Mutating a nanobody against a DUF2218 protein

The target is a DUF2218 domain-containing protein from Alphaproteobacteria.

Target sequence: MPASVARVAMEQPRRYLGQLCRHFAHRLPVTLAETSGSIAFPAGTCALAAEGDVLALRIEAADPAALPGLEDVVARHLLRFAFRDPPEVSWAREAG

Starting nanobody, numbered sequentially along the chain: EVQLVESGGGLVQAGGSLRLSCVASGINANLDLMAWYRQPPGNERDWVATISRTRIFYADSVKGRFTVSRDNAKNTLYLQMNSLEPEDTATYYCWDFDRLIWGQGTLVTVSS

Backbone model:
């Protein structure tokens, strides 16, 4: 499965994981636990995990051409929520 | 509250062309990160194309045949579909990533 990953160093990754999941839960299927979550977008899924001071993000899509749009939507919302101390978000593609 | 309405669907012969429109209406109905999807009969919605302010991405199955464009003055997203094949038969939807809303869809039927 084509995938894109980002490991985002930030304070309070559990808080932002929850905020992202709750935001998208208004319209999309979402699972949310204490330190993990998932968001089912129309073209793929985003898995989230809070690991210490890192928010780990993994986007999977059957069509690799869909990954950039999903990367953009996840990063934009994270940066919007973390506007006071915006983290650096860098995506790395995994070979399909 | 913003609403998306697709139009331009219909019946077309294989090899033909259609141009779909997605009009956003409402207060602050400007478009930013948008996509086209399609749902073939009896199947899940498939991604077709994504357009941002600076980049456009296409599914491999439509590259070279479909072109996305927008008219920001009219808050309208377009999908130009050329060299249509029967496999392109689907209901076509526009999707707004920021507002998390779908349009109502427009049916495209491509006959052989």
């Amino acid at each position: 499965m084509p995938a894109s990953v980002a490991r985002v160093a930030m304070e309070q990754p559990r808080r932002y994981l929850g905020q992202l999941c709750r935001h998208f839960a208004h319209r999309l299927p979402v699972t949310l636990a204490e330190t993990s979550g998932s968001i089912a977008f129309p073209a793929g899924t985003c898995a989230l995990a809070a690991e210490g001071d890192v928010l780990a993000l993994r986007i999977e899509a059957a069509d690799p051409a869909a990954l950039p749009g999903l990367e953009d939507v996840v990063a934009r919302h994270l940066l919007r929520f973390a506007f006071r101390d915006p983290p650096e978000v860098s995506w790395a593609r995994e070979a399909g | 509250e913003v609403q998306l309405v697709e139009s331009g669907g219909g019946l077309v012969q294989a090899g033909g062309s259609l141009r779909l429109s997605c009009v956003a209406s409402g207060i602050n109905a400007n478009l930013d990160l948008m996509a086209w999807y399609r749902q073939p009969p009896g199947n899940e919605r498939d991604w077709v194309a994504t357009i941002s302010r600076t980049r456009i991405f296409y599914a491999d199955s439509v590259k070279g045949r479909f072109t996305v464009s927008r008219d920001n003055a009219k808050n309208t997203l377009y999908l130009q579909m050329n060299s249509l094949e029967p496999e392109d038969t689907a209901t076509y939807y526009c999707w707004d990533f920021d507002r998390l809303i779908w349009g109502q869809g427009t049916l495209v039927t491509v006959s052989s």

All structures and binding changes here are computational predictions, not measurements.

1. Is it true that L100D, in the nanobody's CDR3, would leave binding unaffected? Result: No, predicted binding drops. The substitution trades a hydrophobic leucine for a negatively charged aspartate. Neither the mutant nor the starting design docks convincingly, so no contacts can explain the drop. The starting design remains the reference, the best design so far, on which each mutant is built.

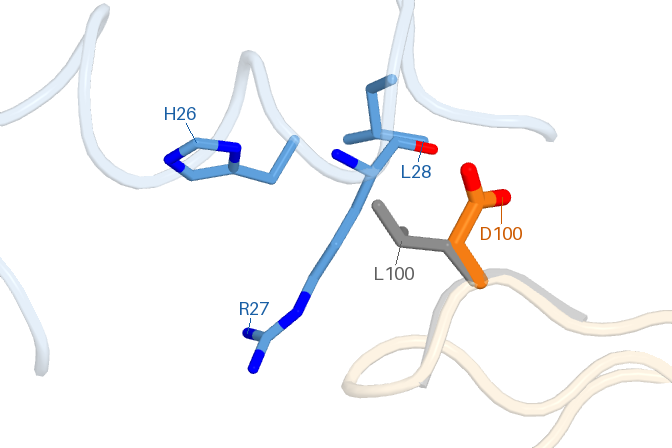
L100D near target H26, R27 and L28, with the old binder overlaid on the new pose, the old side chain in gray, the new one in orange and target residues in blue. Each close-up shows one of several predicted models, with close polar atoms joined by dashes; the text follows the consensus of the predictions, so the two can differ.

2. Does L33R, in CDR1, impair binding to the target? Result: Yes, modelled binding is impaired. Arginine puts a long, positively charged side chain where a compact hydrophobic one was. With no reliable pose before or after, the structural cause is unclear.

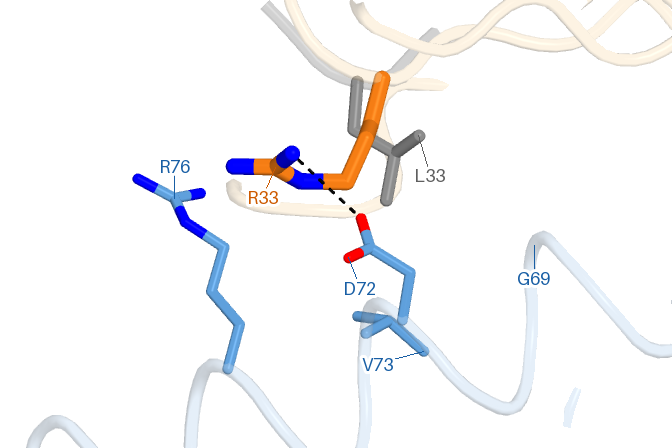
L33R with target G69, D72, V73 and R76.

3. Is binding lost with T50R, in CDR2? Result: Yes, predicted binding declines. Arginine needs much more room than threonine and adds a charge. Either could matter, but the nanobody's placement is still too uncertain to tell.

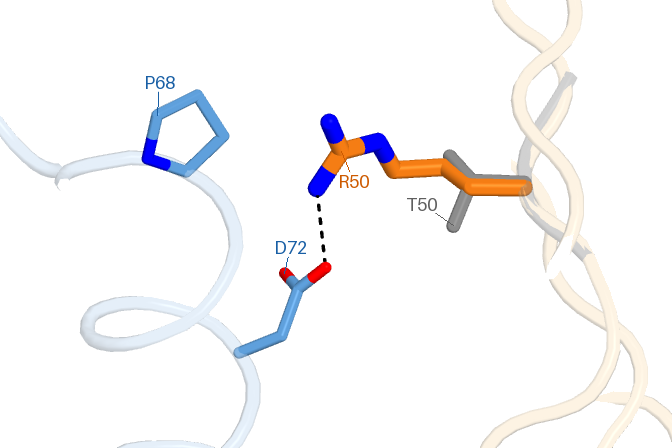
T50R near target P68 and D72, with the old binder overlaid on the new pose.

4. How does R53I, also in CDR2, alter the way the nanobody recognises the target? Result: Predicted recognition improves. A credible pose emerges, with the new isoleucine just grazing target R76. So light a contact hardly explains the gain, though removing a positive charge near a target arginine may relieve repulsion. This mutant becomes the reference.

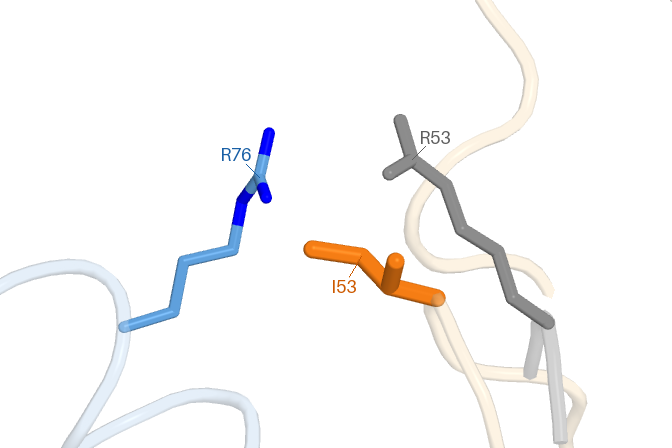
R53I beside target R76.

5. Would F57N/L100Y leave binding unaffected? Result: No, computed binding falls sharply. In the reference, F57 in CDR2 rests against target P68 and G69, while L100 lies against target F24 and R27. The mutant makes the first residue smaller and polar and the second bulkier, and it has no dependable pose. This pair alone cannot tell us which substitution is responsible.

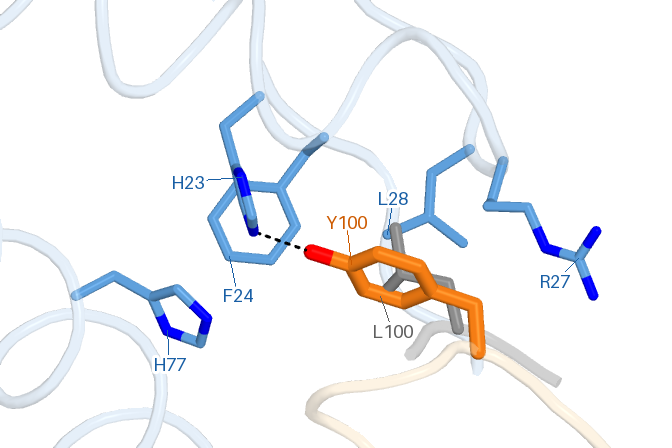
L100Y with target H23, F24, R27, L28 and H77.

6. Does S52F, in CDR2, impair binding? Result: Yes, binding is predicted to weaken. The reference serine sits against target D72 and hydrogen-bonds to it. Phenylalanine has no hydroxyl to offer the carboxylate and is much larger, which may be why the model can no longer place the nanobody with confidence.

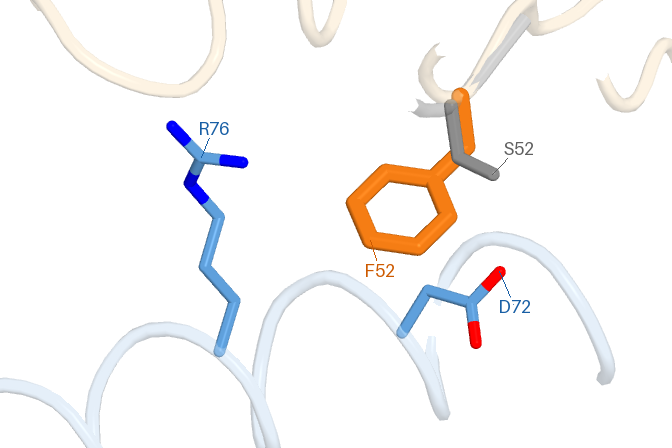
S52F with target D72 and R76.

7. Is binding lost with L33K? Result: Yes, predicted binding declines steeply. The nanobody's L33 makes a hydrophobic contact with target V73, and with lysine there the pose becomes unreliable. Arginine also fared poorly here, suggesting that this spot suits a nonpolar side chain better than a positive one, even with the acidic target residue D72 nearby.

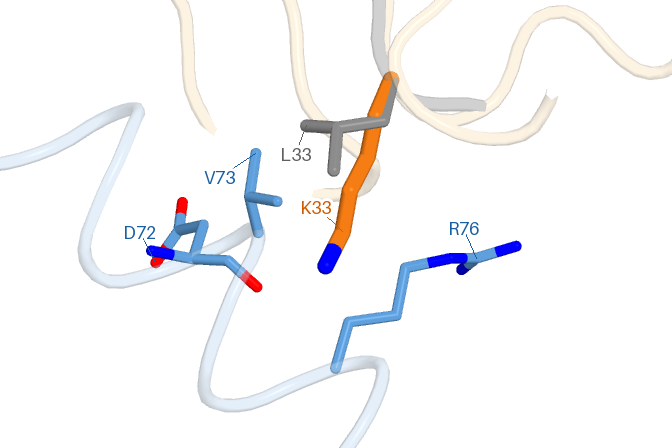
L33K overlaid on the earlier design's pose, with target D72, V73 and R76.

8. How does F57N on its own alter recognition? Result: Modelled recognition improves. Asparagine keeps the contact with target P68 and gives up the one with G69. Meanwhile, the nanobody's R55 gains packing against target P68, a hydrogen bond to its backbone and a salt bridge with target E71. The smaller side chain may let CDR2 settle into a better position. This also points to L100Y, alone or in combination, as the problem in mutant 5. F57N joins R53I in the reference.

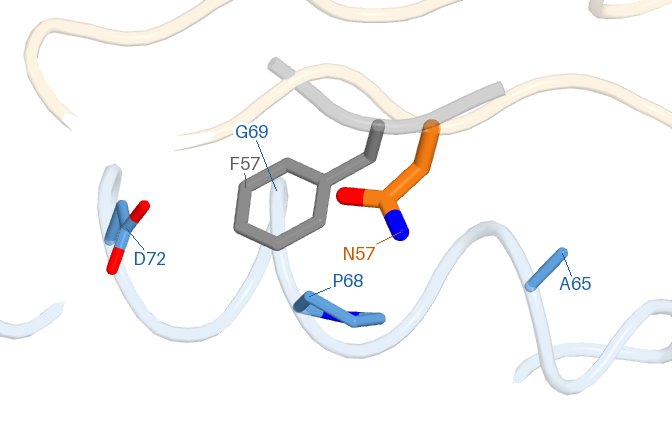
F57N with target A65, P68, G69 and D72.

9. Is it true that R55L, in CDR2, would leave binding unaffected? Result: No, a large drop is predicted. Besides its contacts with target P68, R55 forms salt bridges with both E71 and D72 on the same target helix. Leucine can supply neither these nor the side-chain hydrogen bond, and no convincing pose remains. R55 does lie near the like-charged target R93, but its favorable contacts appear to outweigh that.

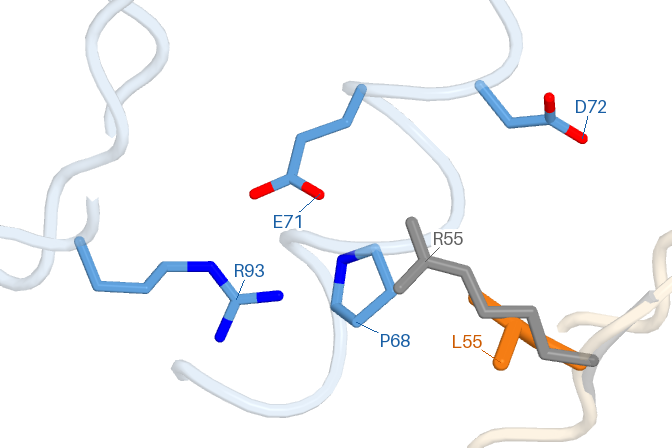
R55L with target P68, E71, D72 and R93.

10. Does R55G impair binding? Result: Yes, computed binding is impaired. Glycine has no side chain and keeps no consistent contact with the target. The losses spread, too: the nanobody's D32 leaves target R76, and its F97 stops packing against target F41 and L70. The arginine seems to help position the binder well beyond its own loop.

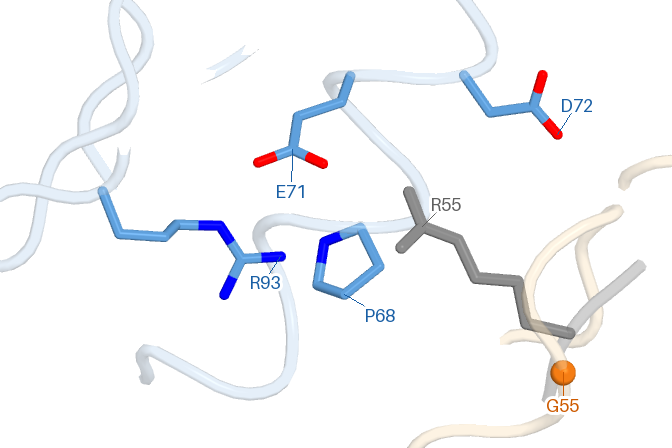
R55G with target P68, E71, D72 and R93.

11. Is binding lost with S52A/F97Y? Result: Yes, predicted binding declines greatly. Alanine lacks the serine's hydrogen bond and only brushes target D72. In CDR3, tyrosine touches the same target residues as phenylalanine did: F41, L70 and V73. The missing hydrogen bond is the visible change, but putting a hydroxyl among hydrophobic residues could also be costly, and the two effects cannot be separated.

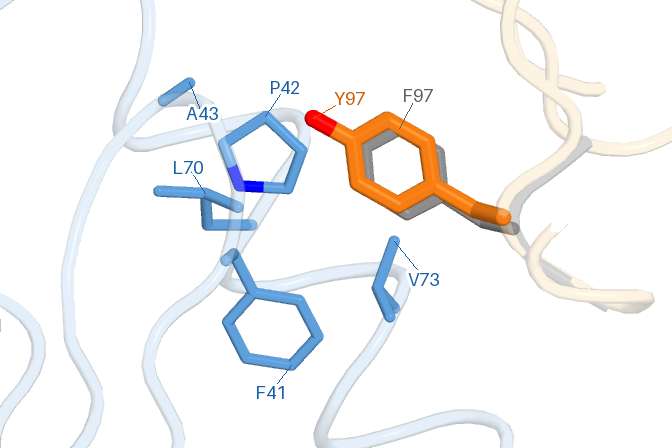
F97Y with target F41, P42, A43, L70 and V73.

12. How does S52F/L100I alter recognition? Result: Predicted recognition becomes much worse, and the pose is no longer trustworthy. In the reference, S52 hydrogen-bonds to target D72, while L100 contacts target F24 and R27 and bonds to R27 through its backbone. S52F was already unfavorable alone in an earlier reference, so we cannot say whether the differently branched isoleucine adds to the damage.

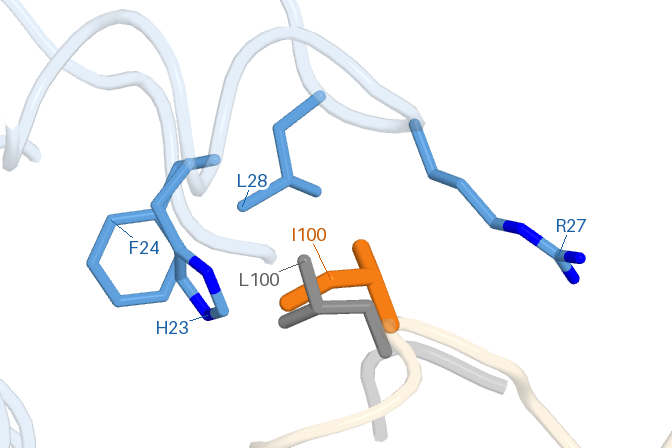
L100I with target H23, F24, R27 and L28.

13. Would L33N leave binding unaffected? Result: No, modelled binding drops substantially. L33 now nestles against target D72 and V73, whereas the asparagine mutant has no settled pose. Asparagine is close to leucine in size and carries no charge, so the common problem with arginine, lysine and asparagine here is probably their polarity.

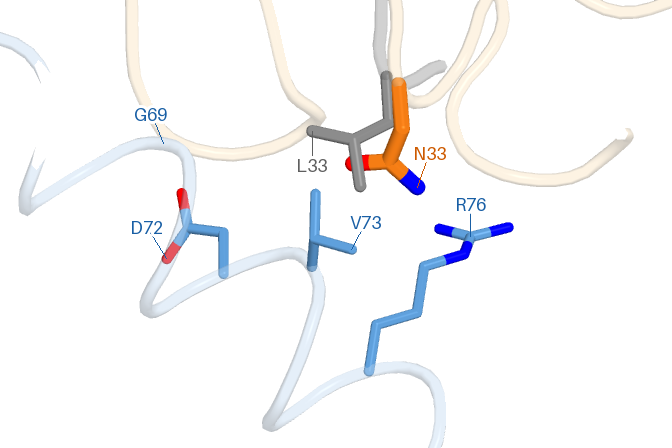
L33N with target G69, D72, V73 and R76.

14. Does R55A/F97I impair binding? Result: Yes, predicted binding is severely impaired. Alanine removes the charge that paired with target E71 and D72, and isoleucine replaces the ring that lay against target F41, L70 and V73. The mutant does not dock reliably. The earlier substitutions of R55 make it a likely contributor, but the effect of F97I itself is unknown.

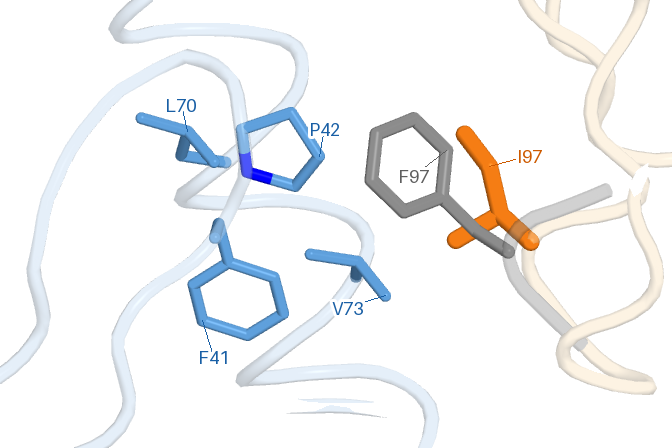
F97I with target F41, P42, L70 and V73.

15. Is binding lost with L33H/I53V? Result: Yes, computed binding falls a long way, and no firm pose is found. Histidine brings a polar ring to the position facing target D72 and V73, while valine shortens a residue that scarcely reached target R76. The outcome fits a preference for a hydrophobic residue at nanobody position 33, although neither substitution is tested alone.

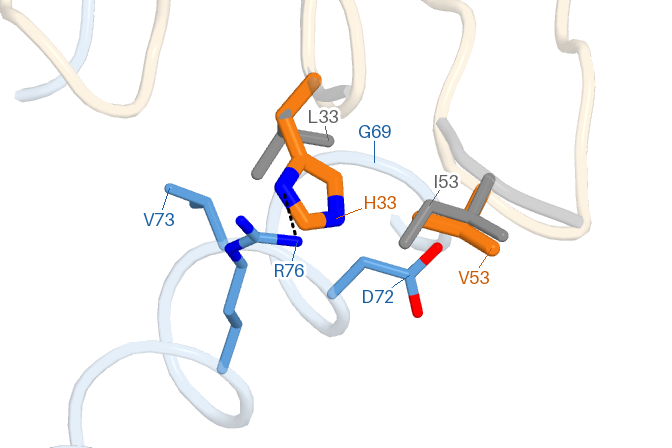
L33H/I53V with target G69, D72, V73 and R76.

16. How does T54I/F97S alter recognition? Result: Predicted recognition improves greatly. In CDR2, T54 only skimmed target D72, and the larger isoleucine packs against it. In CDR3, serine keeps the contact with target V73 but gives up F41 and L70, so the aromatic ring is dispensable in this combination. Closer CDR2 packing or a less crowded CDR3 could explain the gain, and neither substitution can claim it alone. Both enter the reference.

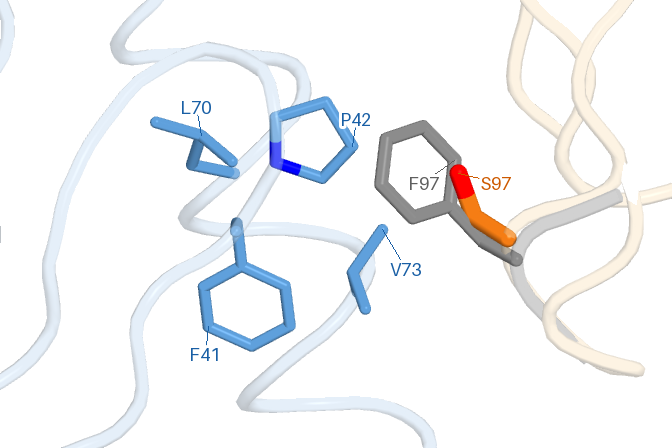
F97S with target F41, P42, L70 and V73.

17. Is it true that S52K would leave binding unaffected? Result: No, predicted binding drops sharply. Lysine might seem a natural partner for target D72, yet swapping out the hydrogen-bonded serine leaves the pose in doubt. Together with the phenylalanine and alanine mutants, this suggests that the position needs a hydrogen-bond donor with a short reach.

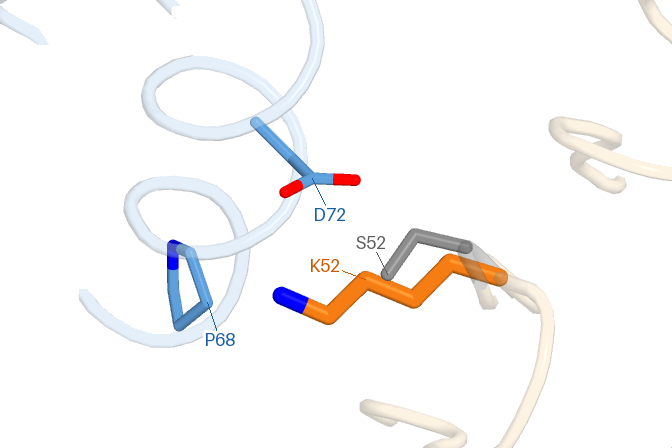
S52K with target P68 and D72.

18. Does R55M impair binding? Result: Yes, modelled binding is badly impaired. Methionine is long and flexible enough to touch target P68, G69 and D72, but it loses both salt bridges and the hydrogen bond to the P68 backbone. Elsewhere, the nanobody's D32 and T50 lose their packing against target R76 and G69, respectively, and its S52 loses the hydrogen bond to target D72. Packing alone apparently cannot replace arginine's charged tip.

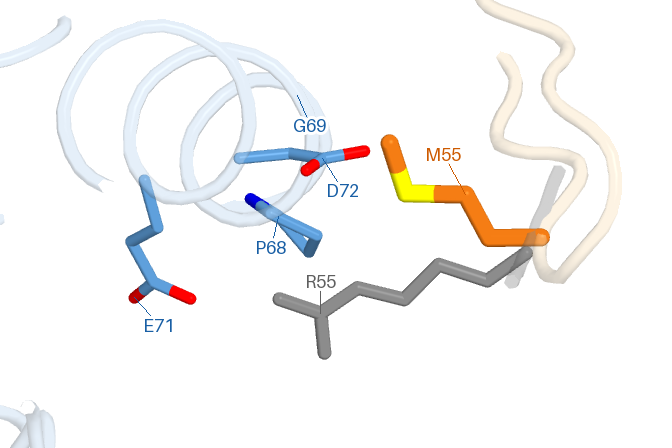
R55M with target P68, G69, E71 and D72.

19. Is binding lost with R55G/N57D? Result: Yes, a large decline is predicted, with no credible pose. Glycine removes the salt bridges to target E71 and D72, while aspartate adds a negative charge beside target P68, near those same acids. Both could be unfavorable, but only R55G has been shown to lower predicted binding by itself, in an earlier reference.

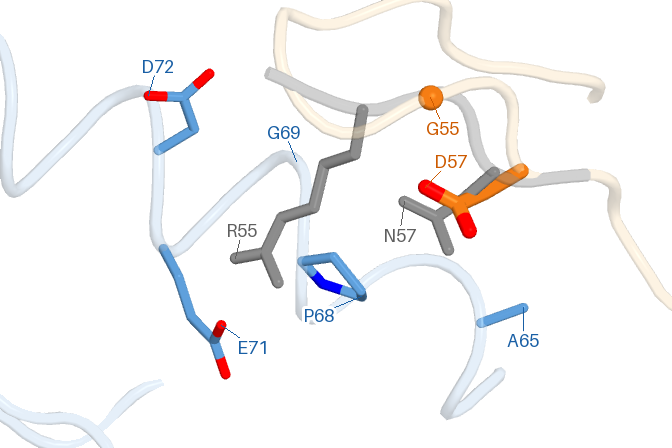
R55G/N57D with target A65, P68, G69, E71 and D72.

The best design overall is mutant 16, which carries R53I/T54I/F57N/F97S. It is predicted to bind far better than the starting nanobody, and its interface is modelled with confidence.

Final sequence: EVQLVESGGGLVQAGGSLRLSCVASGINANLDLMAWYRQPPGNERDWVATISIIRINYADSVKGRFTVSRDNAKNTLYLQMNSLEPEDTATYYCWDSDRLIWGQGTLVTVSS

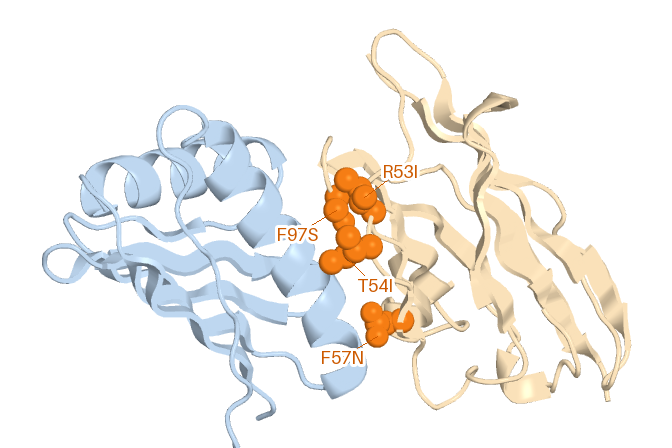
The final complex, with the target in pale blue, the nanobody in pale orange and the side chains that differ from the start as orange spheres.

The predictions favor a binder that grips the target helix running through P68, E71, D72, V73 and R76. On the nanobody, that means an arginine at 55 to pair with both acids and bond to the P68 backbone, a small serine at 52 to hydrogen-bond to D72, and a hydrophobic leucine at 33 against D72, V73 and R76. Around these, they favor isoleucine over arginine at 53, asparagine over phenylalanine at 57, and isoleucine at 54 together with serine at 97.

Further along the helix, the target turns basic. In the final model, the nanobody's D32 and D98 form salt bridges with target R76, and D98 also pairs with R80 and hydrogen-bonds to H77. Large nanobody side chains cover the neighboring surface: L100 on target F24 and R27, W95 on L28 and P42, and the framework's Y37, W47 and W102 on the patch formed by P42, A43, D63, A65 and A66. Of these nanobody residues, only L100 was varied, so the importance of the others is inferred from the model alone.

The predictions argue against polar or charged residues at nanobody position 33, bulk or loss of the hydroxyl at 52, uncharged replacements at 55, arginine at 50, and aspartate or probably tyrosine at 100. A positive charge near the target's acids is not enough by itself: it appears to help at position 55, where its reach suits the site.